# Substitutions in a minibinder against a Paraburkholderia LprI-domain protein

The target was the lysozyme inhibitor LprI N-terminal domain-containing protein from Paraburkholderia.

Target sequence, possibly one domain of the protein: MLADSVKLYAYIRKISSGDKRIALDANYKLWGEKIKSDCNLIGFAFNEWKNEYSPDTDFQIAACRQKVAAQEFEFYKSLTCPDDMETSAAPKCAAIQKVLGAGR

Starting 70-residue minibinder: EINIIAETPEEAAEKILEILKDRPPFEYYPVNVSVGGKSLFGQFSLEDSSEFYETLKILVDLLKDILAEN

Predicted complex (target, then binder):
């Protein structure tokens, strides 16, 4: 999941420049910060906002990170191929297939 | 927050590997990388070593591209 997102990010970065590239780089950093922020709050919520750290907290946080990482991947897919998301079959976008390989 | 300063993309990769090798595998590790006055953000997980090294290779290639643009 992380490797696929960075492949798409690298592809988009290669075809971007100037202020658009700066915005892309800032967005990539924000996704990393979002994983940390969201999943810290998931840990708090799992412990009912008490000063506790139940044994399963680490697993809940890990599941959260995978979920947010999947959201990041879908976002970079939408940047790579911004049309026809409503008609989504298997990835039809040639750019996604070129970068990630078929069936992705 | 992890901040790496290196003289080459290859050196940056070595430093990232060294600093992350003993870290918990379920964490995601944001890394700010600077090479030759150019900076990139990287994001790593140690859960899957194949994915980690693939991500590391992509970062190295990005840094090489950035340095070549100057």
């Amino acid at each position: 999941m992380l490797a696929d997102s960075v492949k798409l990010y690298a592809y988009i970065r290669k075809i971007s420049s100037g202020d658009k590239r700066i915005a892309l780089d800032a967005n990539y950093k924000l996704w990393g910060e979002k994983i940390k922020s969201d999943c810290n709050l998931i840990g708090f919520a799992f412990n009912e906002w008490k000063n506790e750290y139940s044994p399963d907290t680490d697993f809940q946080i890990a599941a959260c990170r995978q979920k947010v990482a999947a959201q990041e991947f879908e976002f970079y897919k939408s940047l790579t191929c911004p049309d026809d998301m409503e008609t989504s079959a298997a990835p039809k976008c040639a750019a996604i297939q070129k970068v990630l390989g078929a069936g992705r | 927050e992890i901040n790496i300063i290196a003289e080459t993309p290859e050196e940056a990769a070595e430093k990232i590997l060294e600093i992350l090798k003993d870290r918990p595998p379920f964490e995601y590790y944001p890394v700010n990388v600077s090479v030759g006055g150019k900076s990139l953000f990287g994001q790593f997980s140690l859960e899957d070593s194949s994915e980690f090294y693939e991500t590391l290779k992509i970062l190295v290639d990005l840094l090489k591209d950035i340095l070549a643009e100057n």

All the structures and binding effects that follow came from computation, and none was measured.

## Ile58Val

Here we examined Ile58Val in the binder's second helix, where isoleucine rested against target Val6 and Lys7. Predicted binding was greatly enhanced over the starting design, and this candidate became the reference, the design to build on and compare against.

Valine kept both partners, while binder Thr55 gained contact with target Val6. Being one carbon smaller, valine may have let the helices fit together more comfortably.

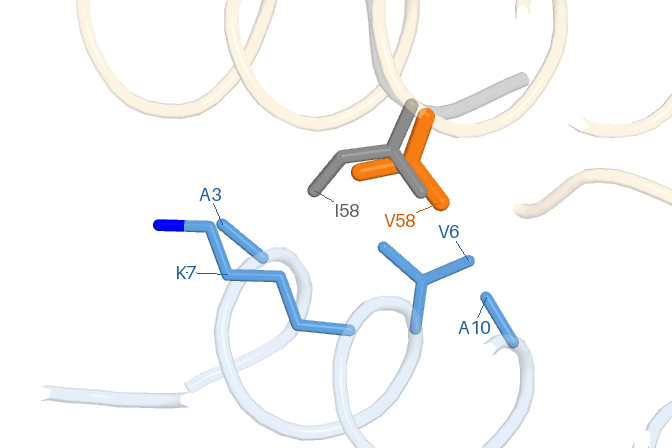
Ile58Val beside target Val6 and Lys7, with the old side chain gray, the new one orange and target residues blue. Here and below, any dashes link polar atoms that lie close in one sampled model; a bond that most other predictions lack is treated as absent in the text.

## Glu7Asp, Leu17Ile and Gln43Arg

Glu7Asp and Leu17Ile changed binder residues with no steady target contact, while Gln43Arg replaced a third-strand glutamine that touched target Leu2. The predicted outcome was a loss of binding, so the reference stood.

Arg43 lay against target Tyr28, hydrogen-bonded to it and formed a salt bridge with target Glu72. Those contacts looked attractive and did not explain the loss.

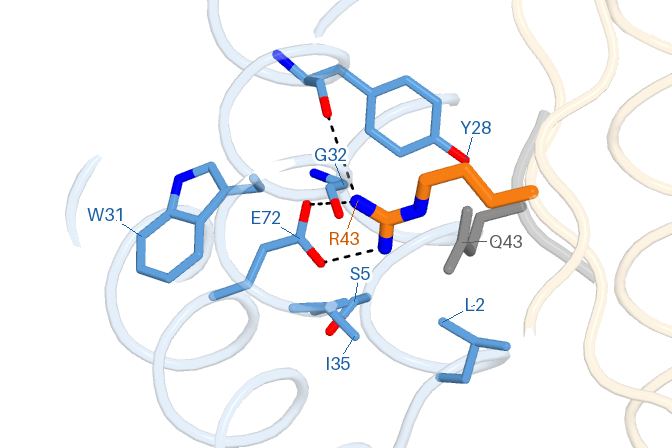
Gln43Arg among target Leu2, Tyr28 and Glu72.

## Gln43Arg

What about Gln43Arg alone, replacing that same glutamine beside target Leu2? Upon this substitution, the complex was predicted to form less readily, and glutamine stayed.

Arginine again reached target Tyr28 and Glu72, but binder Glu27 lost its salt bridge to target Arg65, and binder Tyr28 left target Leu2. In this setting, the new ion pair apparently did not repay what was given up.

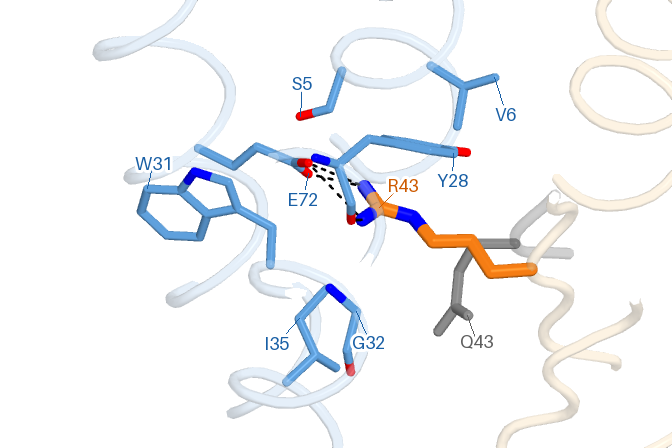
Gln43Arg with target Tyr28, Trp31 and Glu72.

## Glu47Tyr, Glu51Gln and Glu69Met

Here we examined Glu47Tyr, Glu51Gln and Glu69Met. In the binder's loops, Glu47 had no steady partner and Glu69 paired with target Arg21. Binder Glu51, in the second helix, hydrogen-bonded to the backbone of target Met1, Leu2 and Ala3. Predicted binding was greatly diminished, and the candidate was dropped.

Gln51 kept only the backbone bond to target Met1, Met69 merely grazed target Arg21, and Tyr47 found no partner. Weakening two polar anchors at once probably mattered.

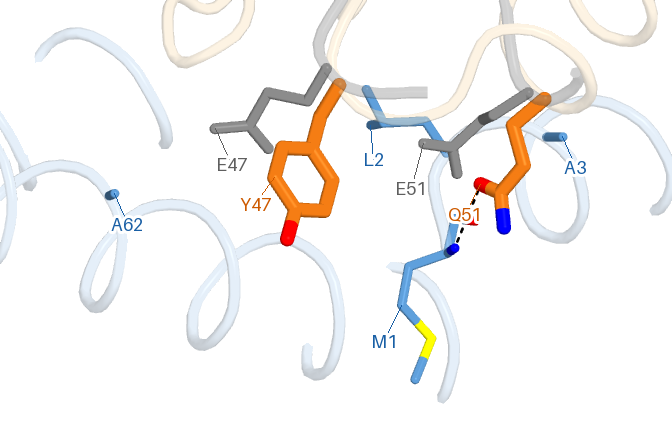
Glu51Gln and Glu47Tyr with target Met1, Leu2, Ala3 and Ala62.

## Pro30Glu, Gln43Arg and Glu47Asp

This candidate combined Pro30Glu in the second strand with Gln43Arg and Glu47Asp. Of the old residues, only Gln43 steadily touched the target, at Leu2. The predicted outcome was a gain in binding, and all three substitutions entered the reference.

Glu30 formed a salt bridge with target Lys36, despite the like charge of target Glu33 nearby. Arg43 engaged target Tyr28 and Glu72, and Asp47 met target Ala62. Since arginine alone had done worse, the gain presumably depended on one or both companions.

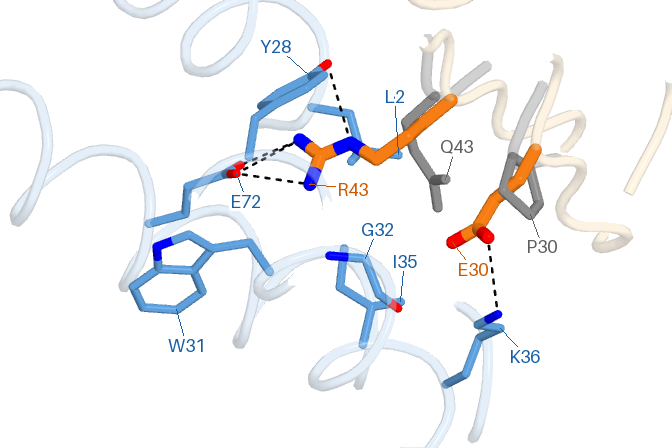
Gln43Arg and Pro30Glu with target Tyr28, Lys36 and Glu72.

## Tyr28Ile, Arg43His and Glu51Ile

The binder's own Tyr28, in the second strand, lay against target Ile35, Lys36 and Arg65. Binder Arg43 held target Tyr28 and Glu72, and binder Glu51 held the start of the target chain. Upon Tyr28Ile, Arg43His and Glu51Ile, the modelled complex formed less readily, leaving the reference unchanged.

Ile28 kept the same partners and His43 hydrogen-bonded to target Glu72, but Ile51 hardly reached target Leu2 and Ala3. The missing backbone bonds and salt bridge were plausible costs.

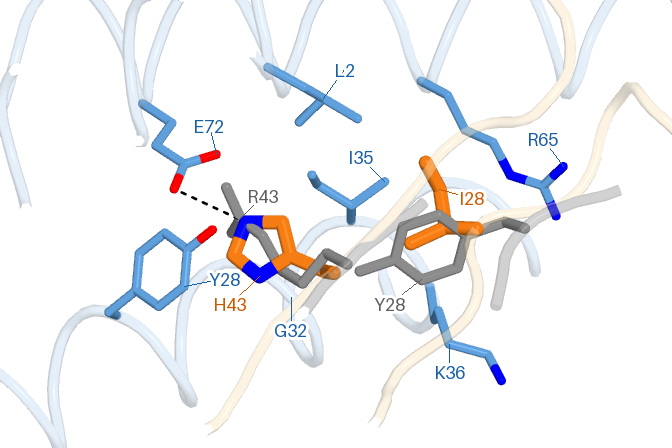
Arg43His and Tyr28Ile with target Tyr28, Ile35, Arg65 and Glu72.

## Glu51Ile, Asp65Ala and Ile66Arg

Here we examined Glu51Ile, Asp65Ala and Ile66Arg along the second helix. Glu51 bonded to the target's first residues and Gln66, Asp65 brushed target Lys14, and Ile66 leaned on target Arg13. Computed binding was diminished, so none was kept.

Ile51 again made no hydrogen bonds, Ala65 had no steady contact, and Arg66 put a positive charge near target Arg13. Repulsion may have compounded the lost bonds.

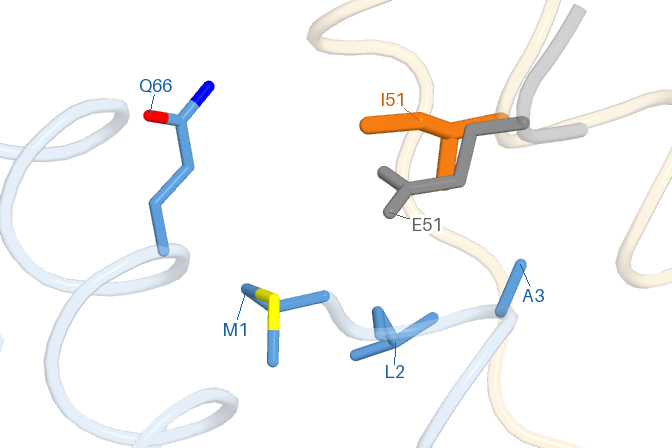
Glu51Ile with target Met1, Leu2, Ala3 and Gln66.

## Glu51Phe

Glu51Phe changed only the glutamate that bonded to target Gln66 and the backbone of target Met1 through Ala3. The predicted outcome was a large loss of binding, and glutamate stayed.

Phenylalanine simply rested on target Ala3. A carboxylate can accept hydrogen bonds from the exposed backbone amides at the start of a helix, and a phenyl ring apparently could not make up for that.

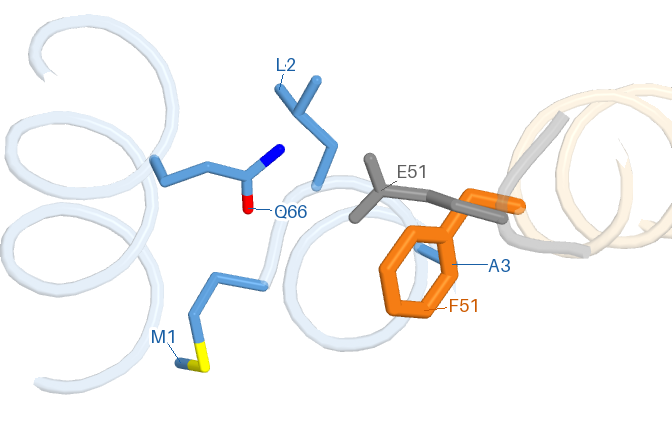
Glu51Phe beside target Met1, Leu2, Ala3 and Gln66.

## Leu40Phe, Phe41Trp and Arg43Glu

On the binder's third strand, Leu40 touched target Arg13, Phe41 touched target Tyr28 and Lys29, and Arg43 paired with target Glu72. Upon Leu40Phe, Phe41Trp and Arg43Glu, the complex was predicted to form far less readily, and the candidate was discarded.

The binder could not be placed reliably, so its new contacts were unknown. Crowding by the larger rings and repulsion from target Glu72 were only possibilities.

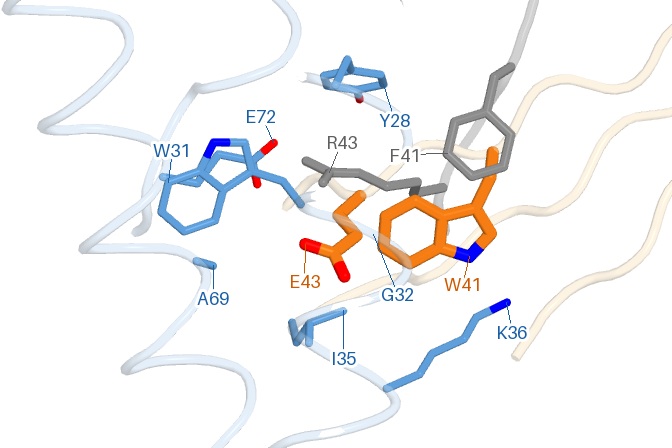
Arg43Glu and Phe41Trp with target Tyr28, Gly32 and Glu72.

## Phe41Leu, Arg43Leu and Ile66Gln

Here we examined Phe41Leu and Arg43Leu, at two positions touching target Tyr28, together with Ile66Gln, at a position touching target Arg13. Predicted binding was sharply diminished, and the reference held.

The binder shifted on the target. Leu41 met target Gly32 and made a backbone hydrogen bond to target Tyr28, while Leu43 and Gln66 made only glancing contacts. The original side chains may together have helped fix the binder's orientation.

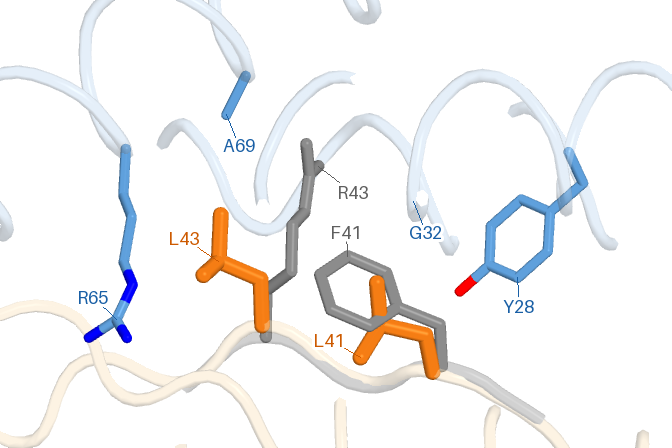
Arg43Leu and Phe41Leu near target Tyr28, Gly32 and Ala69, with the old binder laid onto the new pose.

## Tyr28Phe, Glu30Leu and Glu51Ala

Tyr28Phe, Glu30Leu and Glu51Ala each removed a polar group. Binder Tyr28 and Glu30 had both contacted target Lys36, and Glu51 had held the target's first residues. The computed outcome was a loss of binding, so none was carried forward.

Phe28 added contacts with target Leu2 and Gly32, and Leu30 lay across target Gly32, Glu33 and Lys36, but Ala51 scarcely touched target Ala3. Broader packing seemingly could not replace the lost salt bridge and hydrogen bonds.

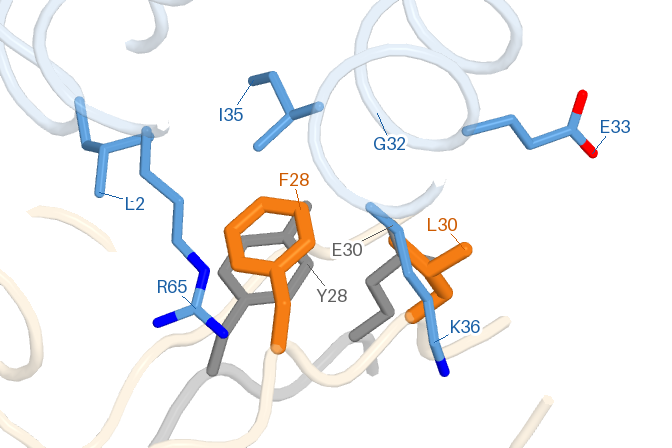
Tyr28Phe and Glu30Leu with target Gly32, Glu33, Ile35 and Lys36.

## Tyr28Arg

Tyr28Arg replaced only the binder ring lying against target Ile35, Lys36 and Arg65. Upon this substitution, the modelled complex formed less readily, and tyrosine was retained.

Arginine still touched target Ile35 and Arg65, but lost target Lys36 and brought its charge close to that of Arg65. This positively charged patch probably suited a neutral ring better.

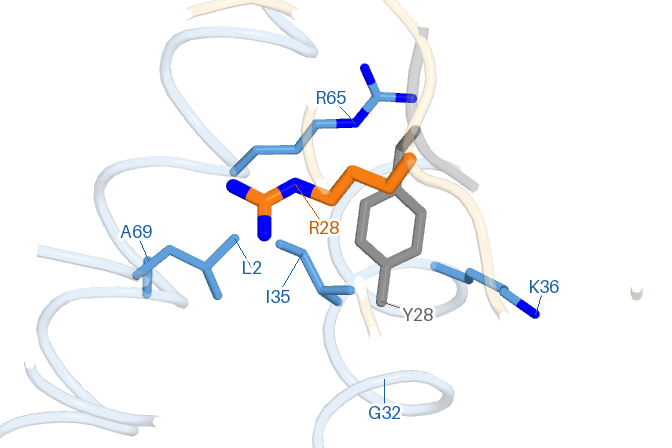
Tyr28Arg among target Ile35, Lys36 and Arg65.

## Phe26Thr

Here we examined Phe26Thr, in a binder loop where phenylalanine covered target Asp58, Phe59 and Ala62. Predicted binding was diminished, and phenylalanine stayed.

Threonine preserved the position's backbone hydrogen bond to target Arg65 but none of that packing, which suggested that the ring itself contributed.

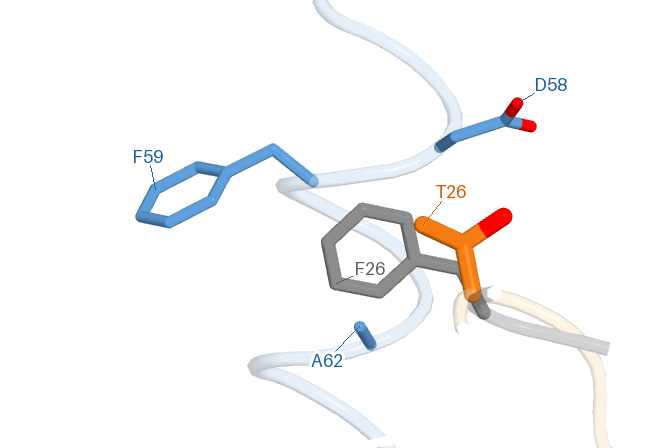
Phe26Thr with target Asp58, Phe59 and Ala62.

## Arg43Tyr, Glu51Met and Glu54Asn

This candidate carried Arg43Tyr, Glu51Met and Glu54Asn. Binder Arg43 and Glu54 had formed salt bridges with target Glu72 and Lys7, respectively, and Glu51 had bonded to the target backbone. The predicted outcome was a large loss of binding, and the reference remained.

Tyr43 packed along target Tyr28, Lys29 and Gly32, Met51 covered the target's first residues, and Asn54 only skimmed target Ala3. Both salt bridges vanished, as did binder Glu30's to target Lys36, so lost charge pairing was a likely contributor.

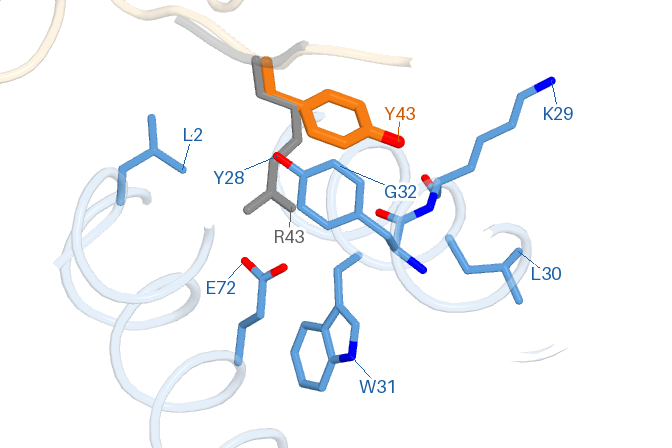
Arg43Tyr with target Tyr28, Lys29, Gly32 and Glu72.

## Tyr28Phe, Arg43Ser and Glu51Asp

In the reference, Tyr28 sat on target Ile35, Lys36 and Arg65, Arg43 paired with target Glu72, and Glu51 held the target backbone. Upon Tyr28Phe, Arg43Ser and Glu51Asp, the complex was predicted to form far less readily, and the candidate was set aside.

The binder moved, leaving Phe28 on target Leu2 and Ser43 just brushing target Ala3. Asp51 paired with target Lys7 instead of the backbone. Glutamate's reach may have mattered as well as its charge, though this candidate could not isolate that.

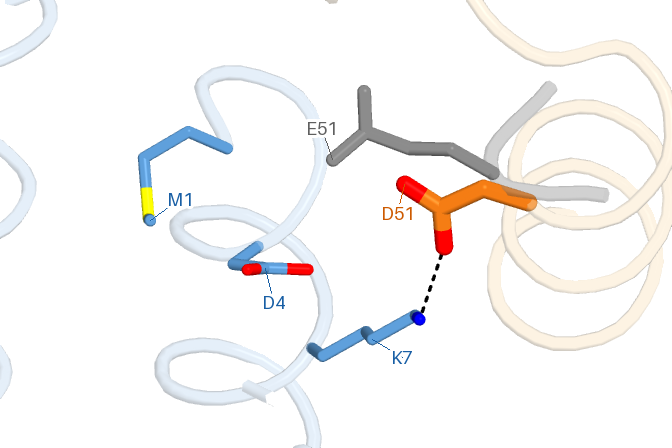
Glu51Asp near target Met1, Asp4 and Lys7, with the old binder laid onto the new pose.

## Thr55Val, Asp61Glu and Leu62Met

Here we examined Thr55Val, Asp61Glu and Leu62Met in the second helix. Thr55 lightly touched target Leu2, Ala3 and Val6, Asp61 had no steady partner, and Leu62 rested on target Tyr9 and Ala10. Predicted binding was enhanced, and this candidate became the reference.

Val55 packed against the residues threonine had only brushed, Met62 extended its contacts to target Arg13, and Glu61 stayed free. A better nonpolar fit was the likely reason, though no single substitution could be credited.

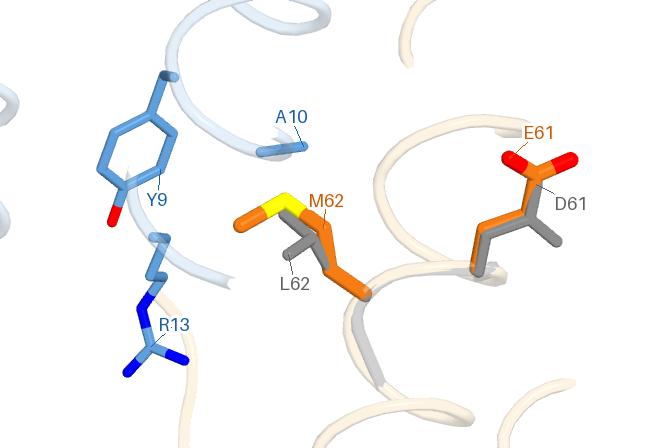
Leu62Met and Asp61Glu with target Tyr9, Ala10 and Arg13.

## Glu30Trp, Glu54Tyr and Asp65Tyr

Glu30Trp, Glu54Tyr and Asp65Tyr replaced binder acids paired with target Lys36, Lys7 and Lys14, respectively. The computed outcome was a large loss of binding, and the acids stayed.

Trp30 lay on target Gly32, while Tyr54 hydrogen-bonded to target Lys7 and Tyr65 leaned on target Lys14. Neutral rings were apparently poor replacements for charges opposite these lysines.

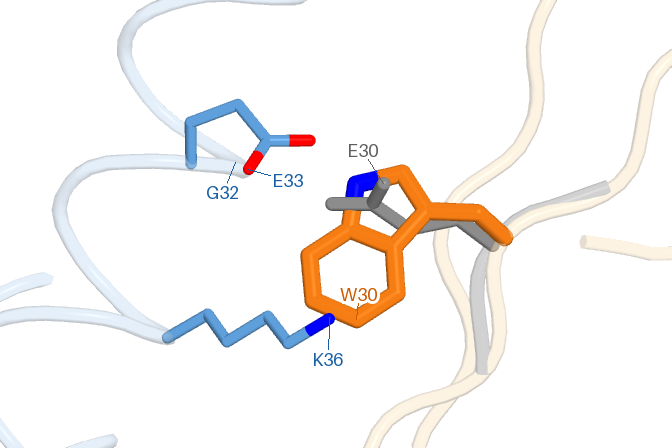
Glu30Trp with target Gly32, Glu33 and Lys36.

## Phe26Trp, Tyr28Phe and Ile66Tyr

Binder Phe26 covered target Asp58, Phe59 and Ala62, binder Tyr28 met target Ile35, Lys36 and Arg65, and Ile66 touched target Arg13. Upon Phe26Trp, Tyr28Phe and Ile66Tyr, the modelled complex formed less readily, and the reference stood.

Trp26 made only a backbone hydrogen bond to target Arg65, Phe28 lacked the contact with target Lys36, and Tyr66 stayed on target Arg13. The particular shape of each ring probably mattered more than simply being aromatic.

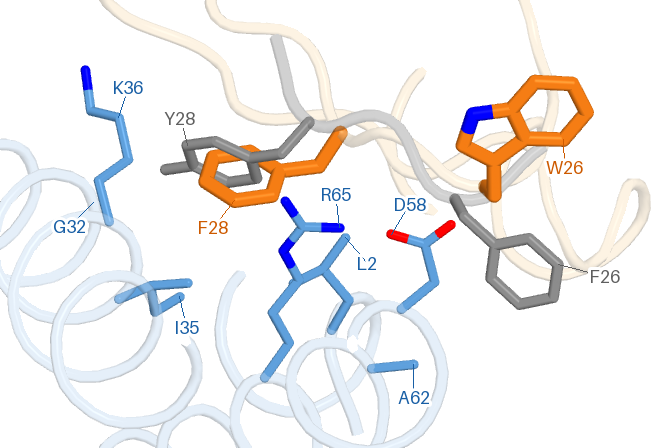
Tyr28Phe and Phe26Trp with target Ile35, Lys36, Asp58 and Arg65.

## The final design and what the predictions favored

The best design carried Pro30Glu, Gln43Arg, Glu47Asp, Thr55Val, Ile58Val, Asp61Glu and Leu62Met. It was predicted to bind far better than the starting design, with a confidently modelled interface.

Final sequence: EINIIAETPEEAAEKILEILKDRPPFEYYEVNVSVGGKSLFGRFSLDDSSEFYEVLKVLVEMLKDILAEN

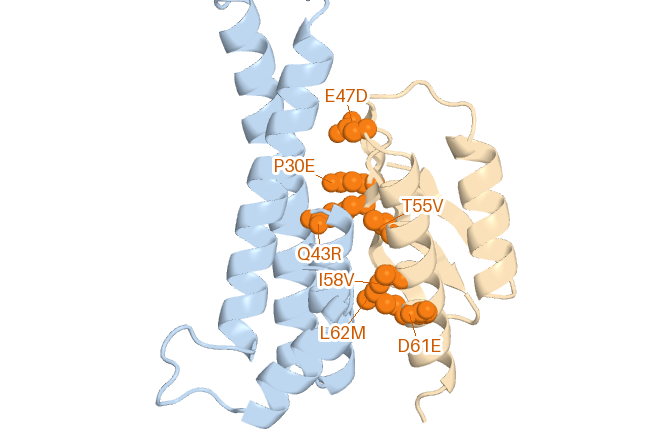
The whole final complex, with the target pale blue, the binder pale orange and side chains that differ from the start as orange spheres.

So what did this target want? Along the binder's second helix, the predictions favored compact valines at 55 and 58 against target Val6, with Met62 and Ile66 reaching target Arg13. They also favored glutamate at binder position 51, bonded to the backbone at the start of the target chain. Every candidate that replaced it fared worse.

In the binder's strands and loops, the predictions favored keeping Phe26 over target Phe59, Tyr28 against target Ile35, and Phe41 against target Tyr28 and Lys29. Around these contacts, binder acids at 30, 47, 54, 65 and 69 faced target Lys36, Arg65, Lys7, Lys14 and Arg21, respectively. Binder Arg43 paired with target Glu72, but was favored only alongside Glu30 and Asp47.

The predictions argued against trading those acids for hydrophobic bulk, placing positive charge beside target arginines, and resizing the interface rings. Single substitutions supported the preferences at binder positions 26, 28, 51 and 58, while the rest were inferred from combinations. Overall, the predictions favored snug nonpolar packing that left the polar anchors intact.